# Nanobody variants against a winged helix-turn-helix protein

The target is a winged helix-turn-helix domain-containing protein from Gammaproteobacteria.

Target sequence: MSASRTKTSFYRRLLLAHLIEQGVNTVPKLEAEIGIPRRTAQDTINAMADLDIQCEFVGANKDGYYRINHWGAVNPQWVNQQISQIRQVLGYCG

Starting nanobody, numbered sequentially along the chain: EVQLVESGGGLVQPGRSLTLSCAASGFISEYIRMGWYRQAPGKQRELVAAIVGRITDYADSVKGRFTISRDNAKNSIYLQMNSLRPEDTALYYCARRQYGRQGSPYEYWGQGTQVTVSS

Here is the predicted structure of the unmutated complex.
């Protein structure tokens, strides 16, 4: 059963925030891990602010990386516990 | 609570190899960061290698010599250490990323396994 666009947009932001905090913290790494297109990854990172998730790019150029500074109202323990289901709903199962 | 148990340490001569193993009790998703850290006497604990899914990270001092891997069926990670040097002497800890009640991430540590590289 396909998920709504609202749910998939929400889950994608949660997944990328989780992966960034686990060390998958550049767009090339995200692409290698889940096959997400670069534009979609960048758009999803930019959209984290809509959830009050603070994601910062640290450093410069090829040596920079993303870091989650604040999860806002989102519970990262819940995301961690649900990460396999979140990947399945989005179709990013390995 | 998940426990982490390291094994495979020992005394070896420079240039030799060792394989460290870390078995986790209870299920750990492959999408959770696990890794190896080490601490030599009088020094701070430092990252050696980490793995999340298919993404690996290595400290510069071990690139090309050490390889981290994961066996999901055995709920275990491994560190293959080749071309060992005296400066690799340290207590090696298995670690897993965890979240506290307030959502801050931290490393959950095993007890460590000693690696000593000496003639």
């Amino acid at each position: 059963m396909s998920a709504s666009r609202t749910k998939t947009s929400f889950y994608r932001r949660l997944l990328l925030a989780h992966l960034i905090e686990q060390g998958v913290n550049t767009v090339p790494k995200l692409e290698a891990e889940i096959g997400i297109p670069r534009r979609t990854a960048q758009d999803t990172i930019n959209a984290m602010a809509d959830l009050d998730i603070q994601c910062e790019f640290v450093g410069a150029n090829k040596d920079g990386y993303y870091r989650i500074n604040h999860w806002g109202a989102v519970n990262p323990q819940w995301v961690n516990q649900q990460i396999s289901q979140i990947r399945q709903v989005l179709g990013y199962c390995g | 609570e998940v426990q982490l148990v390291e094994s495979g340490g020992g005394l070896v001569q420079p240039g030799r190899s060792l394989t460290l193993s870390c078995a986790a009790s209870g299920f750990i998703s492959e999408y959770i960061r696990m890794g190896w850290y080490r601490q030599a006497p009088g020094k701070q604990r430092e990252l050696v290698a980490a793995i999340v899914g298919r993404i690996t990270d290595y400290a510069d001092s071990v690139k090309g010599r050490f390889t981290i891997s994961r066996d999901n069926a055995k709920n275990s990670i491994y560190l293959q250490m080749n071309s060992l040097r005296p400066e690799d002497t340290a207590l090696y800890y298995c670690a897993r990323r965890q979240y506290g009640r307030q959502g801050s991430p931290y490393e959950y540590w095993g007890q460590g396994t000693q690696v000593t590289v000496s003639s």

All structures and outcomes described here are computed predictions, and none has been measured.

## CDR3 and the target's E21 and Q77

The first variant, Y99H in CDR3, ranks far worse than the starting design. Y99 lies against the target's E21, P76, Q77 and N80 and hydrogen-bonds to Q22, whereas the histidine variant cannot be placed reliably. The smaller, more polar ring probably cannot span the same surface. The start remains the incumbent, the best design so far.

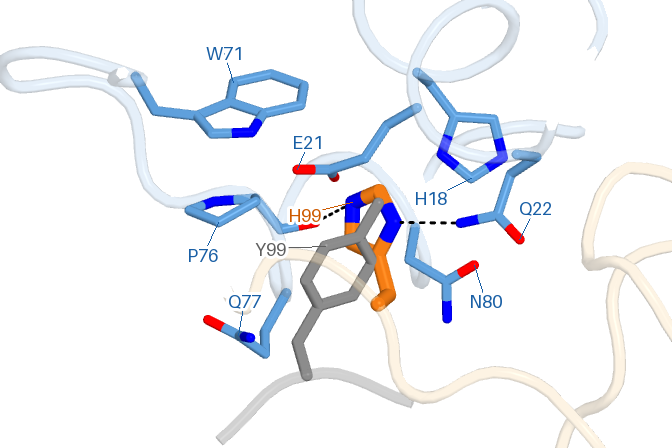
Y99H, with the old side chain in gray, the new one in orange, and target residues including E21, Q22, P76, Q77 and N80 in blue. Here and below, any dashes link polar atoms that lie close in one sampled model; the text counts only contacts that most of the models share.

R101S, also in CDR3, is predicted to bind more tightly and becomes the incumbent. Both arginine and serine only graze the target's Q77. Elsewhere, the binder's Y99 gains packing against target H18 and W71, while its R54 loses a salt bridge to target E33. The benefit may be indirect, through how the loop settles.

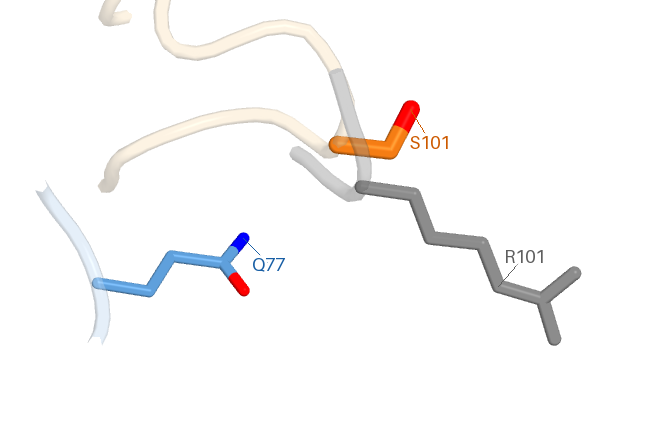
R101S beside the target's Q77.

With P105A in CDR3, computed binding is essentially unchanged, and the incumbent stays. Alanine rests against the target's E21 as proline does, which suggests that this contact does not need the ring.

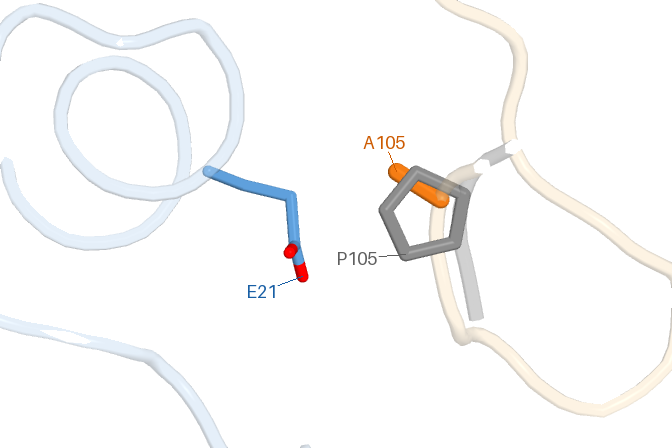
P105A beside the target's E21.

## The loops around the target's Q22 and E33

Pairing R33Q in CDR1 with I55L in CDR2 is strongly disfavored by the calculation. In the incumbent, R33 lies against the target's Q22 and bonds to it through its own backbone, while I55 covers target V24, K29, A32 and E33. The variant has no dependable bound structure, and either change could be responsible.

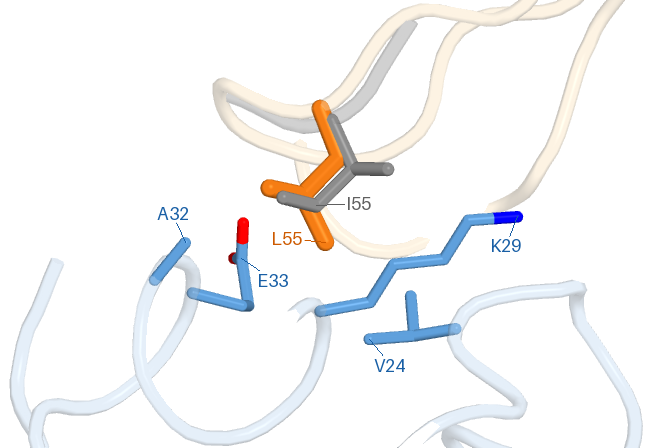
I55L laid onto the earlier design's pose, with target V24, K29, A32 and E33.

R54K in CDR2 together with R97H in CDR3 ranks far worse. R54 contacts the target's E33 through packing and a backbone hydrogen bond. R97 bonds to the backbone of target E21 and leans on Q22. Both replacements give up arginine's guanidinium, a versatile hydrogen-bond donor, but the variant's placement is uncertain and their effects cannot be separated.

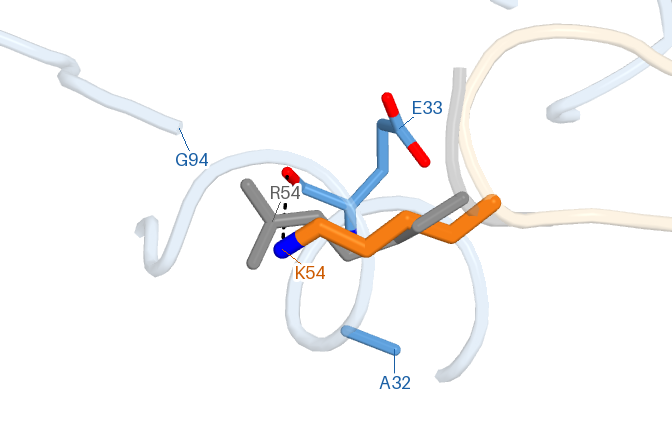
R54K near the target's A32, E33 and G94.

Computed binding drops sharply with G53D in CDR2. The glycine only brushes the target's E33, and the aspartate variant yields no trustworthy complex. An acid may be repelled by that glutamate, or the loop may need a backbone shape that glycine adopts easily.

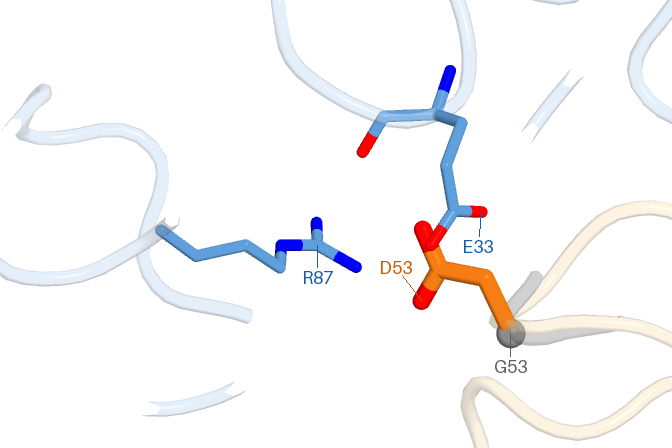
G53D laid onto the earlier design's pose, with target E33 and R87.

R97S on its own is predicted to bind much more weakly. Serine is probably too short to reproduce arginine's hydrogen bond to the target's E21 backbone or its contact with Q22, although there is no reliable structure in which to check.

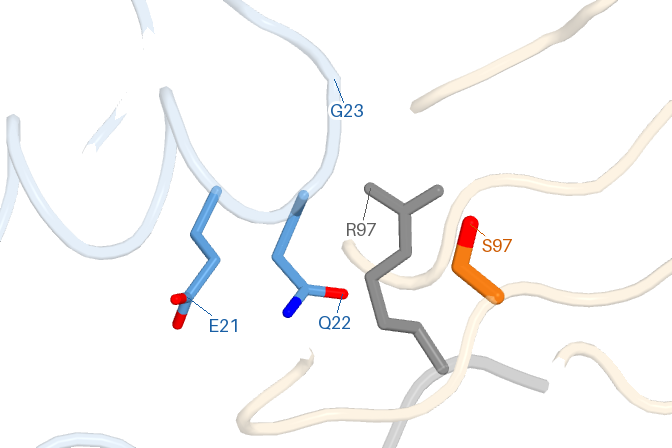
R97S near the target's E21, Q22 and G23.

The single change R33N ranks far below the incumbent, and its binding mode is unresolved. Asparagine could in principle keep the backbone hydrogen bond to the target's Q22, so the loss more likely reflects arginine's long side chain, which lies along that residue.

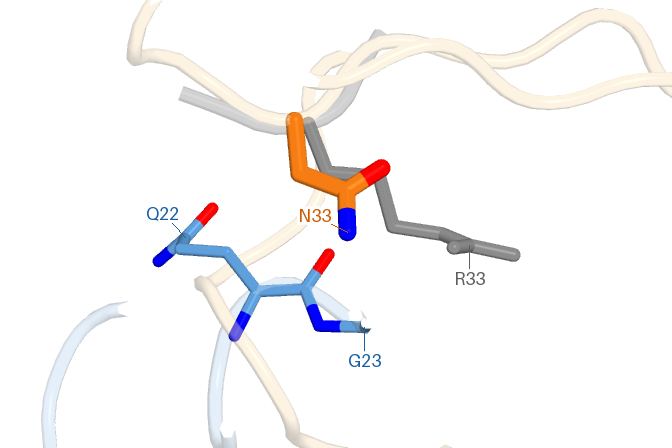
R33N laid onto the earlier design's pose, with target Q22 and G23.

V52R in CDR2 combined with G100E in CDR3 is heavily disfavored. V52 sits against the target's Q22 and V24, and the backbone of G100 bonds to target Q77. The calculation cannot settle on a complex for the variant. A charge beside the nonpolar V24 or a less flexible CDR3 could each explain the loss.

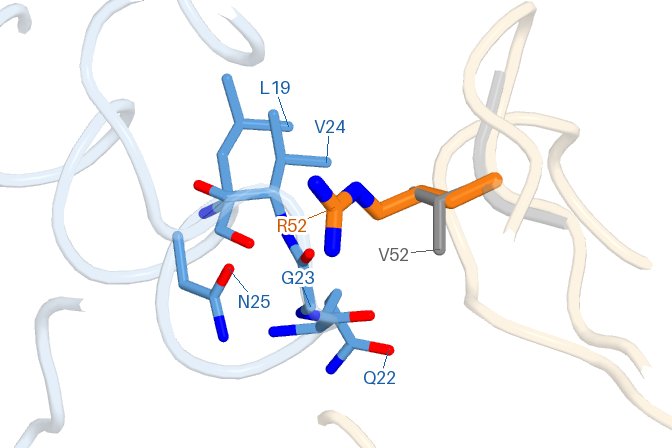
V52R laid onto the earlier design's pose, with target residues including L19, Q22 and V24.

V52Y raises computed binding and joins R101S in the incumbent. Tyrosine keeps valine's contacts with the target's Q22 and V24, extends to H18, L19 and E33, and hydrogen-bonds to H18 and R87. Its ring appears to fill space that valine leaves open while carrying a hydroxyl to polar partners. The binder's R33 and R54 also gain hydrogen bonds to the target's backbone, although its I32, R54 and R97 give up some packing.

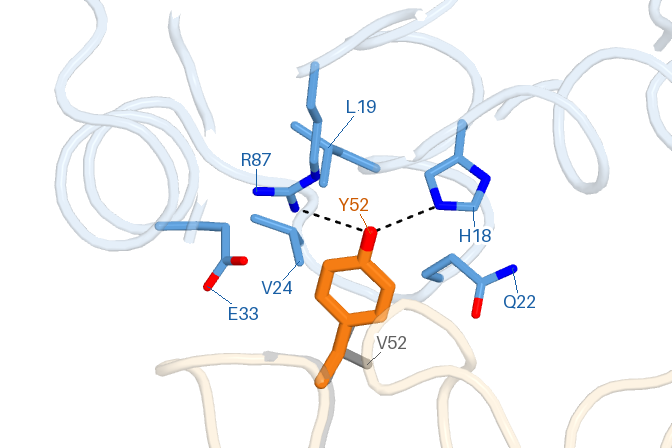
V52Y among the target's H18, L19, Q22, V24, E33 and R87.

## The rim near the target's E21, Q77 and N80

T56I in CDR2 together with P105A ranks better, and both changes are carried forward. Neither threonine nor isoleucine at 56 touches the target consistently. A105 keeps the contact with target E21 and adds a hydrogen bond from its backbone, plausibly using the amide hydrogen that proline lacks. The binder's Y99 gains a hydrogen bond to target H18, while some packing is lost elsewhere. P105A alone makes no difference in an earlier incumbent and T56I is never tried alone, so the credit belongs to the pair.

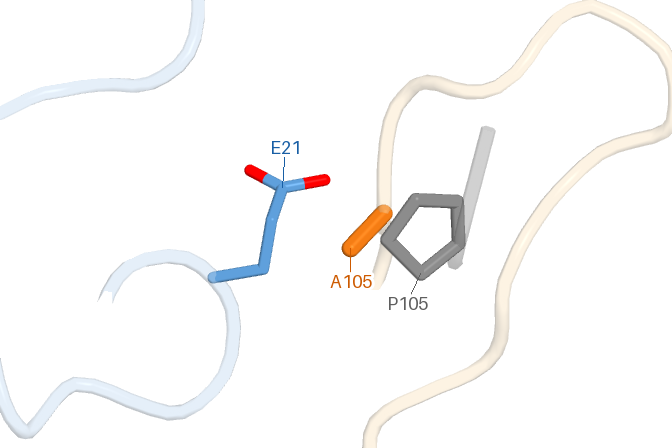
P105A next to the target's E21.

S101Q leaves the ranking about where it is, so serine stays. Glutamine, like serine, makes only glancing contact with the target's Q77, and its extra length finds no new partner.

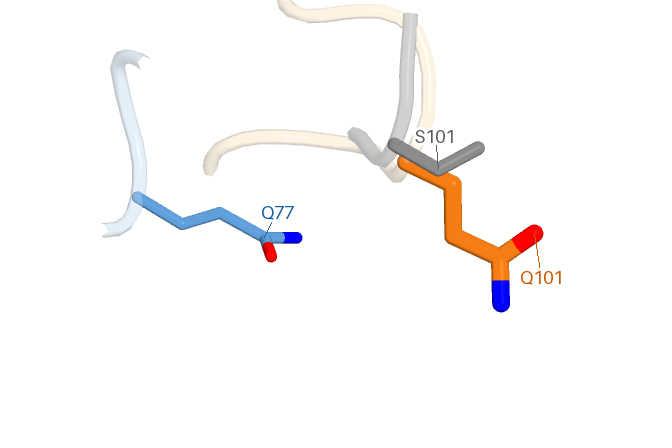
S101Q beside the target's Q77.

The calculation is roughly indifferent to I32S in CDR1, which is not kept. Isoleucine skims the target's Q22 and N80, and serine skims only Q22. With so little contact, the larger hydrophobic side chain seems dispensable.

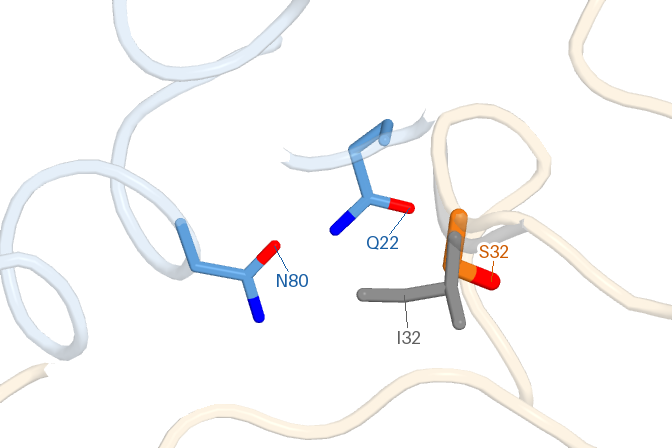
I32S near the target's Q22 and N80.

## CDR2 and the surface around the target's V24

Y52N is predicted to bind far more weakly. The tyrosine touches the target's L19, Q22, V24 and E33 and bonds to H18 and R87, while the variant has no credible placement. Asparagine can form hydrogen bonds, but presumably lacks the reach and broad face needed here.

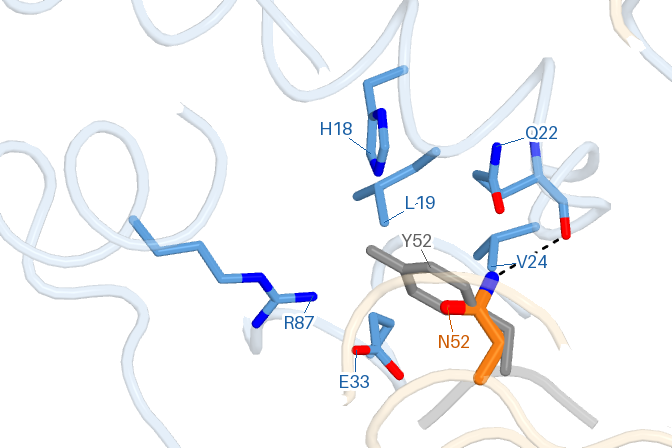
Y52N among the target's H18, L19, Q22, V24, E33 and R87.

Y52H also ranks far worse, again without a well-defined complex. Histidine retains an aromatic ring, but a smaller and more polar one. It probably cannot both cover the target's V24 and reach H18 and R87 as tyrosine does.

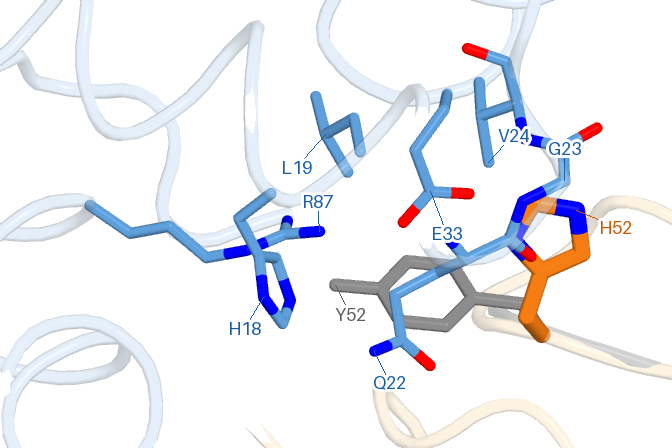
Y52H laid onto the earlier design's pose, with target residues including H18, L19, V24 and R87.

With I55H, computed binding falls steeply. Histidine still lies against the target's V24 and K29, but a backbone hydrogen bond replaces isoleucine's packing against E33. The salt bridge between binder D57 and target K29 also disappears. A branched aliphatic side chain may fit better against V24 and the carbon stems of K29 and E33.

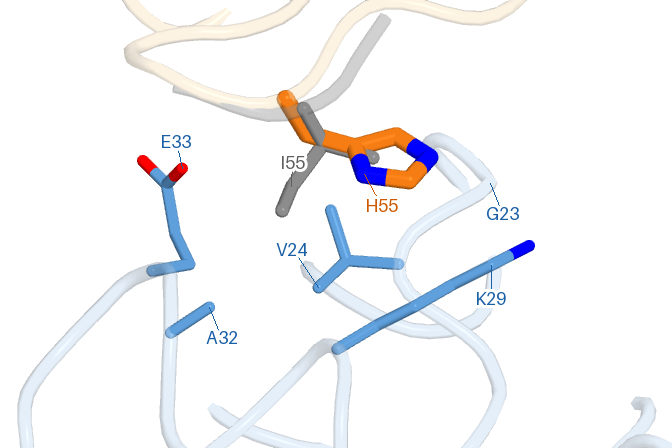
I55H with target residues including V24, K29 and E33.

The combination of I32Y and I55Y is strongly disfavored. Y32 gains packing against the target's H18 and N80 and bonds to the N80 backbone. Y55, however, retains only target K29, losing V24 and E33. The binder also loses its D57 salt bridge and the contacts between its A105 and target E21. The resemblance to I55H points toward position 55, though this pair cannot isolate the cause.

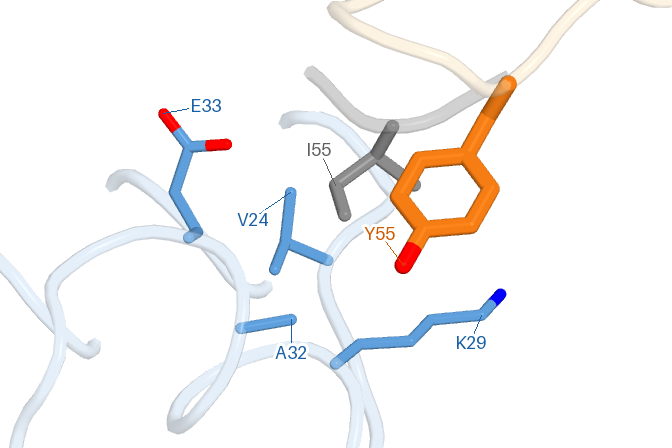
I55Y near the target's V24, K29, A32 and E33.

Y52I ranks far below the incumbent. Isoleucine touches the target's Q22 and V24, as the starting valine does, but misses L19 and E33 and has no hydroxyl for H18 and R87. Hydrogen bonds from binder R33 to the target's Q22 backbone and from binder A105 to target E21 go too. Hydrophobicity alone seems a poor substitute for tyrosine.

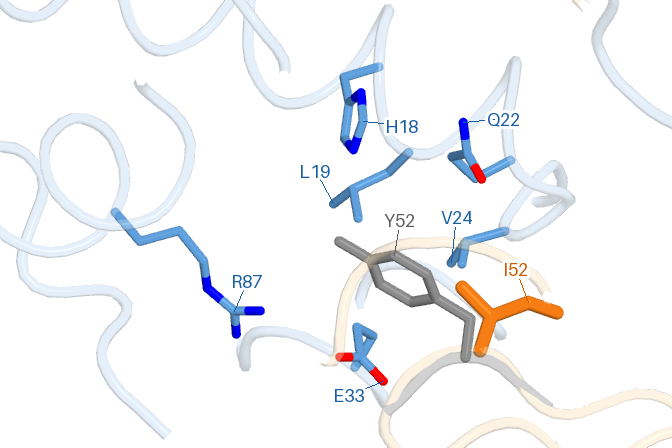
Y52I among the target's H18, L19, Q22, V24, E33 and R87.

## CDR3 and the target's H70 and W71

G103F makes no appreciable difference to computed binding, and glycine is retained. G103 lies just within reach of the target's E21, W71 and P76, whereas phenylalanine rests on H70. The binder's Q102 also gains contact with H70 and a backbone-to-backbone hydrogen bond with target W71. The contacts do not explain why these additions bring no gain.

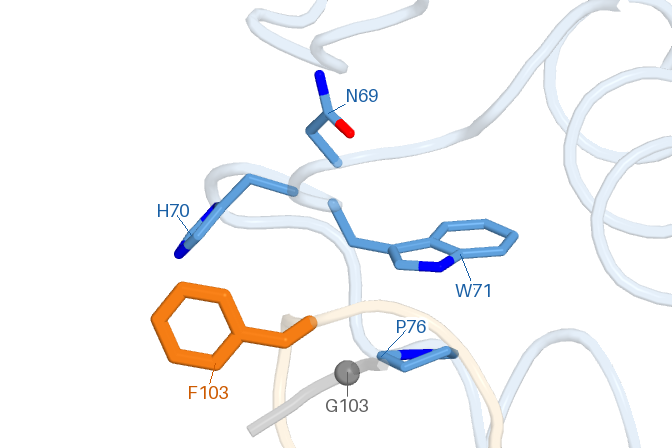
G103F near the target's N69, H70, W71 and P76.

## The whole interface

The best design overall carries V52Y, T56I, R101S and P105A. It ranks far better than the start, and its interface is predicted with confidence.

Final sequence: EVQLVESGGGLVQPGRSLTLSCAASGFISEYIRMGWYRQAPGKQRELVAAIYGRIIDYADSVKGRFTISRDNAKNSIYLQMNSLRPEDTALYYCARRQYGSQGSAYEYWGQGTQVTVSS

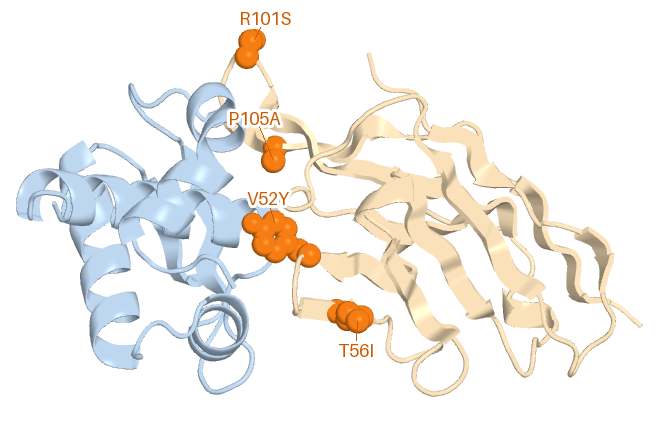
The final complex, with the target in pale blue, the binder in pale orange and the side chains that differ from the start as orange spheres.

Against this target, the predictions favor tyrosines at binder positions 52 and 99, combining broad packing with hydrogen bonds around the target's H18 and Q22. They favor arginines at 33 and 97, long enough to reach the target's backbone at Q22 and E21, along with glycine at 53 and isoleucine at 55. The binder's Y31 against target I83, S84 and R87, its R54 at target E33 and its D57 salt bridge to target K29 complete the modelled interface, though none is tested alone.

Binder positions 32, 101, 103 and 105 are more tolerant, with serine or glutamine preferred to arginine at 101. Isoleucine at 56 and alanine at 105 are favored as a pair. The calculation disfavors shrinking the key tyrosines or arginines, placing an acid at 53, and putting an aromatic ring at 55.